The target is a cysteine-rich CPCC domain-containing protein from Ponticaulis.

Target sequence: MRAHKRHPCPCCGFDTLNATGAYELCPICLWEDGEDEGETLELRQARANFRDHGNIYPAGAAPIEVMHPSPERAQLITYALSVLNGVEPRDPLLLDGLLLAHEVASEFD

Starting nanobody, numbered sequentially along the chain: QLQLVESGGGLVQAGGSMRLSCAASRNVDIYSMGWHRQAPGKQRELVAKIIGSYITYADSVKGRFTISRDNTKNTVYLQMNSLKVEDTAVYYCAAVIIADLRFYWGQGTQVTVSS

The two are predicted to dock like this:
Amino acid sequence: MRAHKRHPCPCCGFDTLNATGAYELCPICLWEDGEDEGETLELRQARANFRDHGNIYPAGAAPIEVMHPSPERAQLITYALSVLNGVEPRDPLLLDGLLLAHEVASEFD
Amino acid sequence: QLQLVESGGGLVQAGGSMRLSCAASRNVDIYSMGWHRQAPGKQRELVAKIIGSYITYADSVKGRFTISRDNTKNTVYLQMNSLKVEDTAVYYCAAVIIADLRFYWGQGTQVTVSS
Repeated sequence: MRAHKRHPCPCCGFDTLNATGAYELCPICLWEDGEDEGETLELRQARANFRDHGNIYPAGAAPIEVMHPSPERAQLITYALSVLNGVEPRDPLLLDGLLLAHEVASEFD
Repeated sequence: QLQLVESGGGLVQAGGSMRLSCAASRNVDIYSMGWHRQAPGKQRELVAKIIGSYITYADSVKGRFTISRDNTKNTVYLQMNSLKVEDTAVYYCAAVIIADLRFYWGQGTQVTVSS
């Protein structure tokens, strides 16, 4: 059985990515993780926005797809914000379960 | 699967203009579209992306390049003005689908800017 280590998203900080800088989309915050990205102004703004209102865009500017997440992605966002606000402890097994549920739901939609 | 087909590209003199087009095989569920480029010996870099009305440009192209999207034709465009030799690269169309959590890429089109 292969174990896949996930890597932290540079925006939300949760272990959602299969590799760093490999052009993946974080399922929690929808940050597009491209190659050779350092600590840019865009990344700092995205972090602040996500902590503030649950998405990486300025308030009122988010695309409709971001404002209407699937139930599975909404669970991911709720968990992530609960951890960041100190309401829930970090729980890697819970995160892995939520990520799997999101992946399974995406295959059937 | 999503398929992306780029058109445009070629040779142009410095100071000139060029327009790239990228047609997607479907329009529904595309979250973002954009252009990246890769010069010889360099890593691929973002040039411009468009998500709804939200547009991002690399600093090196701001004021010279304009991205636009025509949802009725499932097509994204890159208008490149005031071209410089350092803009020489293979330009790749990219699209992101949230449900797939991944980028889809076109085949690439060569842009060569001669002095």

All structures and binding outcomes here come from computation rather than experiment.

## Step 1: Y54→I

In the starting design, the first parent, CDR2 residue Y54 rests against target Y57 and P58. The Y54→I variant underperforms the parent in predicted binding. It cannot be placed reliably, perhaps because this patch suits a flat ring better than a branched chain.

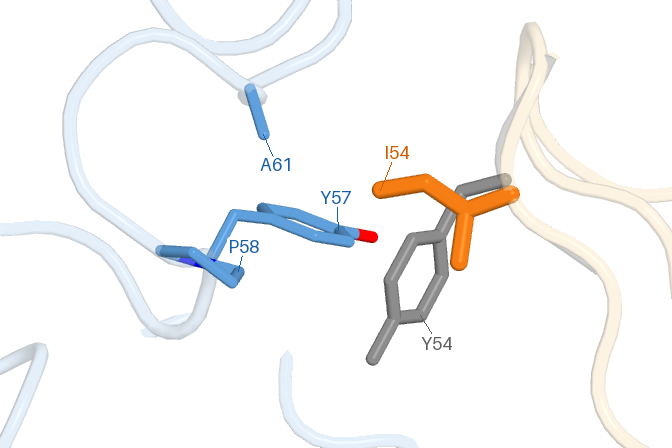
Y54→I beside target Y57, P58 and A61, with the old side chain gray, the new one orange and target residues blue. Dashes in these pictures mark polar contacts in a single prediction; the text goes by what most predictions agree on, which may be fewer bonds.

## Step 2: L101→D

L101 in CDR3 contacts target L25, P27 and H102. For this binder, L101→D greatly hinders predicted binding. No dependable pose emerges, plausibly because a short, charged side chain is costly to bury in this largely nonpolar site.

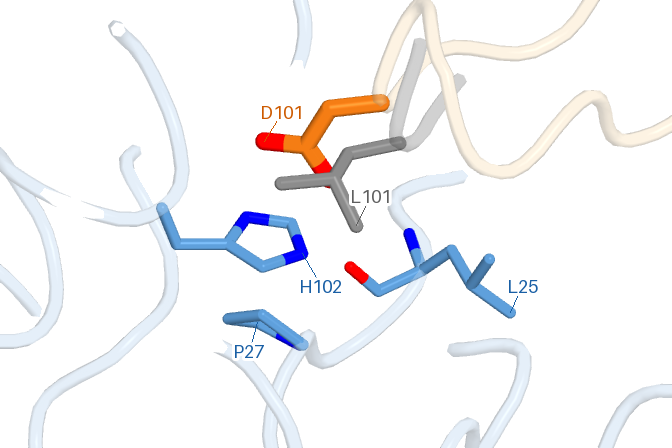
L101→D, overlaid on the parent's pose, near target L25, P27 and H102.

## Step 3: S32→F and I97→V

S32 in CDR1 hydrogen-bonds to target E32, while I97 in CDR3 has no consistent partner. Combining S32→F with I97→V is likely a major setback. The binding mode becomes uncertain. Phenylalanine cannot replace the hydrogen bond, although either substitution could be responsible.

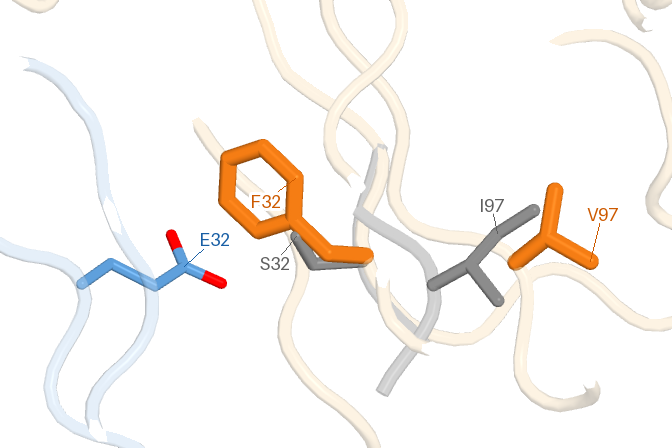
S32→F and I97→V, overlaid on the parent's pose, with target E32.

## Step 4: V96→I

V96 in CDR3 lies against target L25. The V96→I variant falls far below the parent in predicted binding. Its placement is unresolved, suggesting little room for even one more carbon.

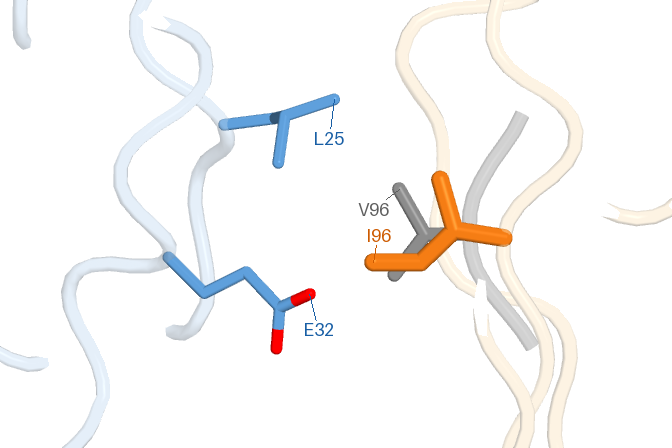
V96→I near target L25 and E32.

## Step 5: L101→V

L101→V shortens the side chain that meets target L25, P27 and H102. The substitution severely hinders modelled binding. No reliable complex results; valine is hydrophobic but may not reach far enough.

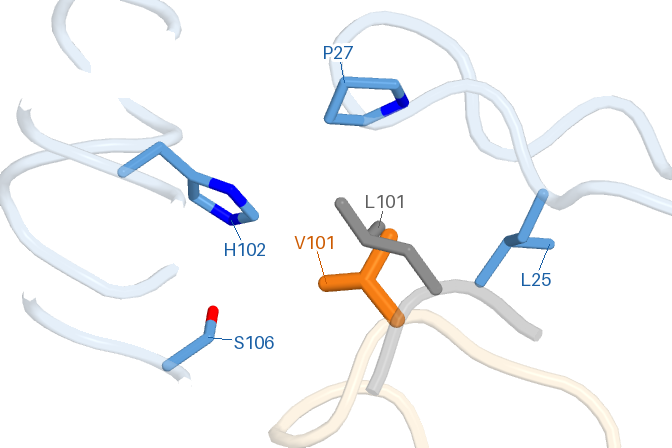
L101→V near target L25, P27, H102 and S106.

## Step 6: V96→R

V96→R puts a long cation in place of the valine touching target L25. It is likely a large setback. The pose is undetermined, and as with isoleucine, crowding is a plausible cause.

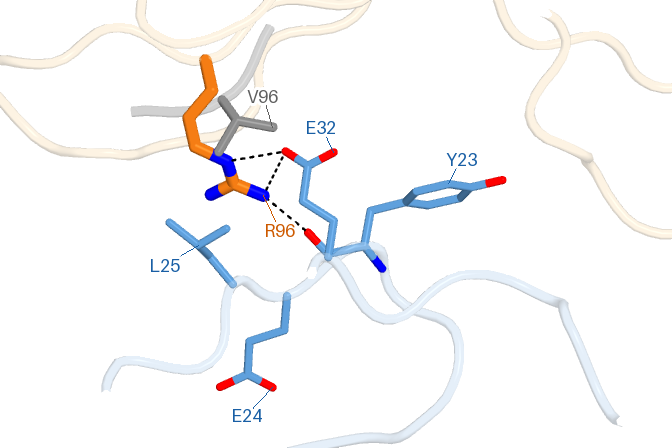
V96→R near target Y23, E24, L25 and E32.

## Step 7: S32→R

S32→R replaces the serine hydrogen-bonded to target E32. This variant outperforms the parent in predicted binding and becomes the new parent. R32 forms a salt bridge with E32, which already pairs with binder K49, so charge complementarity probably explains the gain. Binder Y31, K49 and L101 add packing against target L25, E32 and L30, respectively. Meanwhile, I98 leaves target L30, and L101 leaves P27 and H102.

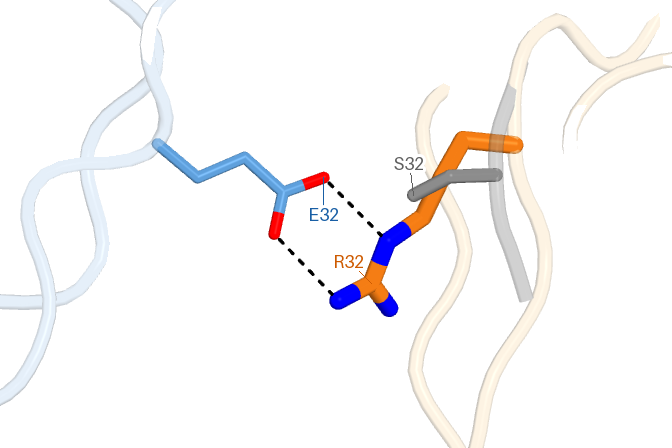
S32→R beside target E32.

## Step 8: D100→N

D100 in CDR3 only grazes target S106. For this binder, D100→N sharply hinders predicted binding. No pose is well supported, which so slight a contact does not explain. Since shape hardly changes, the charge may matter, perhaps to loop conformation.

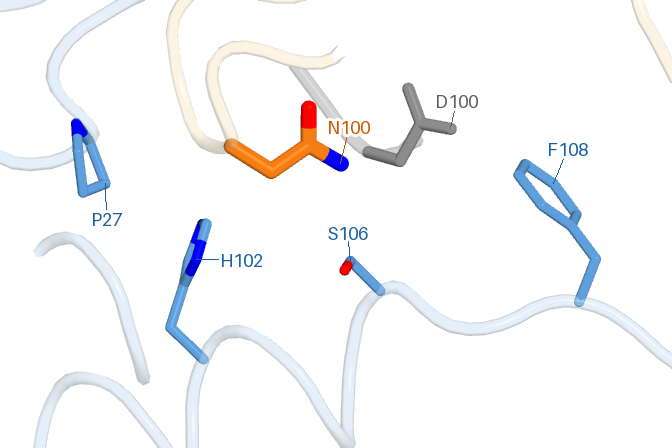
D100→N, overlaid on the parent's pose, near target P27, H102, S106 and F108.

## Step 9: A99→V

In the parent, CDR3 residue A99 has marginal contact with target S106. A99→V is likely an improvement and is carried forward. V99 merely brushes target H102 and S106, but binder I98 regains target L30, and L101 regains P27 and H102. Framework Q43 loses target E35. The benefit may be indirect, with the branched residue settling the loop.

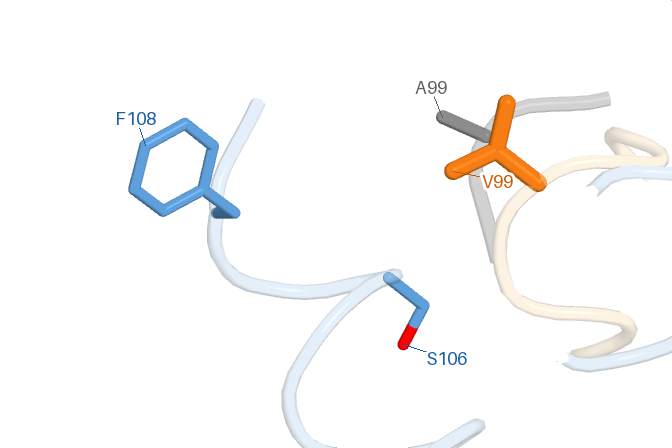
A99→V near target S106 and F108.

## Step 10: I30→V and L101→I

I30 in CDR1 skims target E65, and L101 contacts target P27, L30 and H102. The binder carrying I30→V and L101→I underperforms the parent in computed binding. Both positions keep their partners, and I101 adds target L25, so the contacts do not account for the decline.

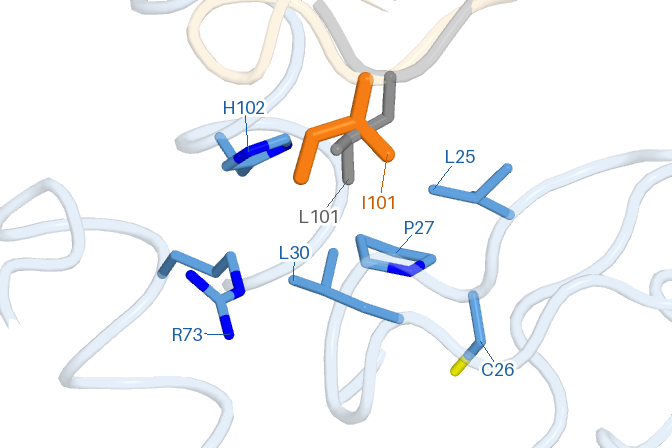
L101→I near target L25, P27, L30 and H102.

## Step 11: Y54→F and V99→Y

Binder Y54 sits against target Y57, while V99 lightly touches target H102 and S106. Together, Y54→F and V99→Y are predicted to be roughly binding-neutral, and the parent stays. F54 keeps target Y57 and adds A61; Y99 remains peripheral. Unless the two effects cancel, the ring at 54 seems to matter more than its hydroxyl.

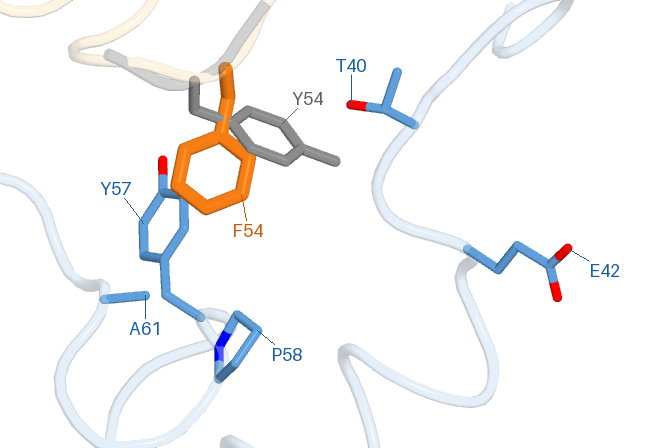
Y54→F near target Y57, P58 and A61.

## Step 12: D100→N

D100→N recurs, now beside V99, with the aspartate still scarcely reaching target S106. It is likely a severe setback. The binder again lacks a trustworthy placement, reinforcing the inference that the carboxylate has a role beyond direct contact.

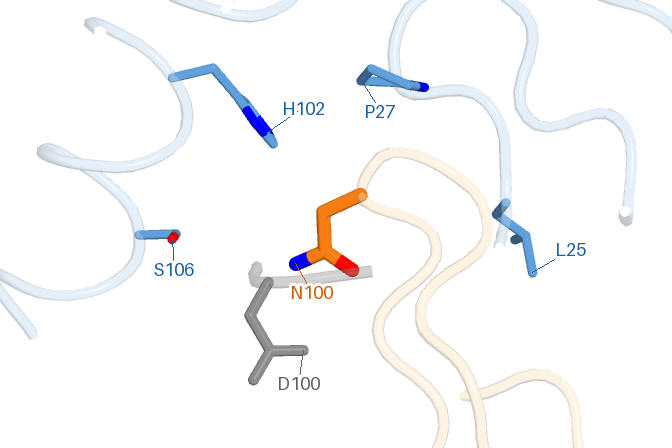
D100→N, overlaid on the parent's pose, near target L25, P27, H102 and S106.

## Step 13: K49→R and F103→M

K49 in CDR2 forms a salt bridge with target E32, and F103 in CDR3 spans target Y23, E24, L25 and E32. With K49→R and F103→M, the binder underperforms the parent in predicted binding. R49 keeps the bridge and packs against E32, but M103 retains only Y23. Binder R44 loses its backbone hydrogen bond to target Y23, W105 leaves Y23, and I98 leaves L30, while L46 and Y54 gain target Y23 and P63, respectively. Losing the broad aromatic face is a plausible cause, though it is not isolated.

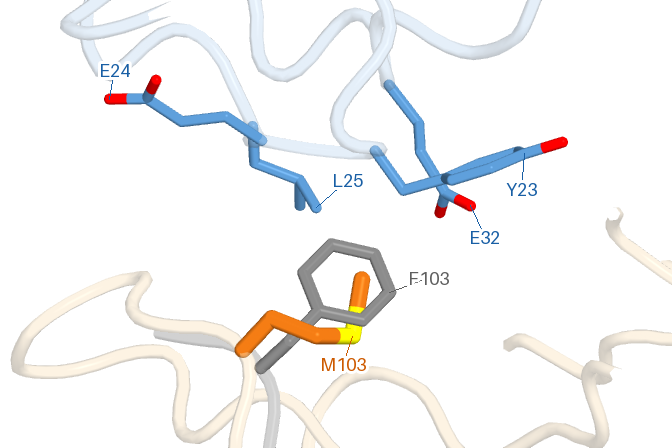
F103→M near target Y23, E24, L25 and E32.

## Step 14: D100→W and F103→Y

Binder D100 grazes target S106, and F103 covers target Y23, E24, L25 and E32. Pairing D100→W with F103→Y greatly hinders modelled binding. No convincing pose remains. Removing the aspartate could suffice, given D100→N, so the effect of the added hydroxyl is unknown.

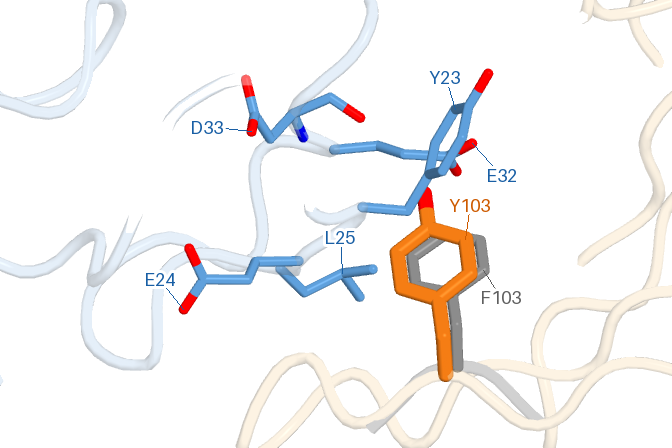
F103→Y, overlaid on the parent's pose, near target Y23, E24, L25, E32 and D33.

## Step 15: I51→V and L101→W

I51 in CDR2 just reaches target Y57 and P63, while L101 meets target P27, L30 and H102. I51→V with L101→W is likely an improvement, and both enter the parent. V51 packs against P63, and W101 keeps only L30. Binder V99 gains target F108 as I98 loses L30. Valine may fit more closely, or the indole may reposition CDR3; neither can be credited alone.

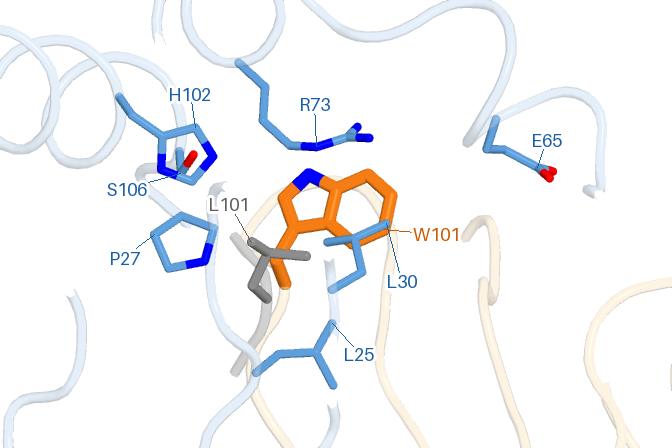
L101→W near target L25, P27, L30 and H102.

## Step 16: V28→P and I97→V

V28 in CDR1 brushes target F108, against which binder I97 now packs. The variant carrying V28→P and I97→V underperforms the parent in predicted binding. Both new residues pack against F108, so their contacts leave the result unexplained.

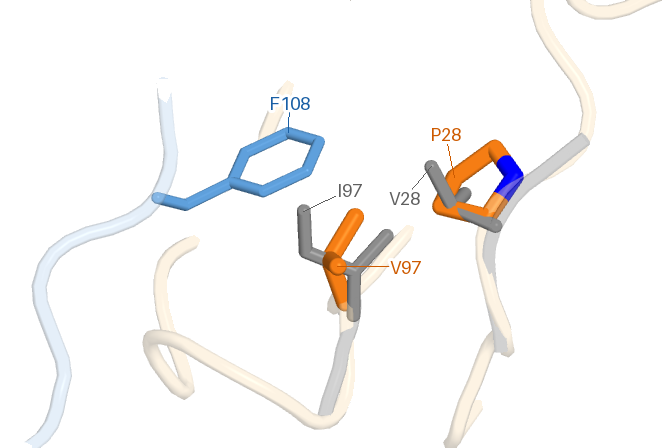
V28→P and I97→V beside target F108.

## Final design and target preferences

The best design comes from step 15 and carries S32→R, I51→V, A99→V and L101→W. Its predicted binding is far better than the starting design's, and its interface is modelled with moderate confidence.

Final sequence: QLQLVESGGGLVQAGGSMRLSCAASRNVDIYRMGWHRQAPGKQRELVAKIVGSYITYADSVKGRFTISRDNTKNTVYLQMNSLKVEDTAVYYCAAVIIVDWRFYWGQGTQVTVSS

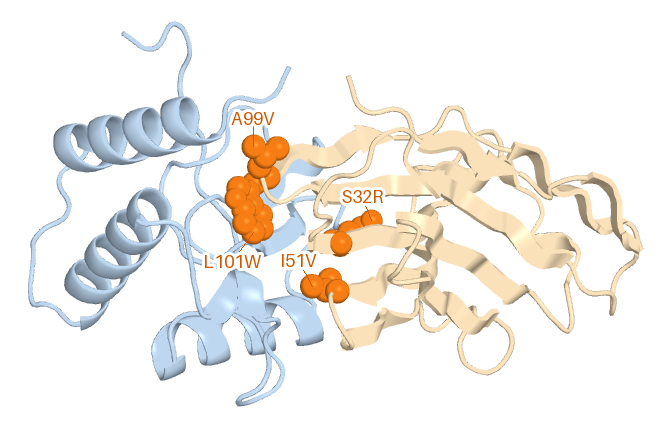
The final complex, with the target pale blue, the binder pale orange and substituted side chains as orange spheres.

The predictions favor positive charge around target E32, supplied by binder R32 and K49, together with aromatic and aliphatic packing. Binder F103 covers target Y23 through L25, and framework H36, R44 and W105 also engage Y23. Binder Y31 hydrogen-bonds to target Y57 and contacts L25, L30 and V66. A ring at binder position 54 suits target Y57 and P58, and valines at 51 and 96 suit target P63 and L25, respectively. A large hydrophobic residue at 101 meets target L30, while binder R26, I97, V99, D100 and Y104 gather around target F108.

The predictions disfavor enlarging V96, placing a short or acidic side chain at 101, removing the ring at 54 and replacing D100, even where its contact looks minor. Phenylalanine at 32 and replacements for F103 also look unfavorable, though only on the evidence of paired substitutions.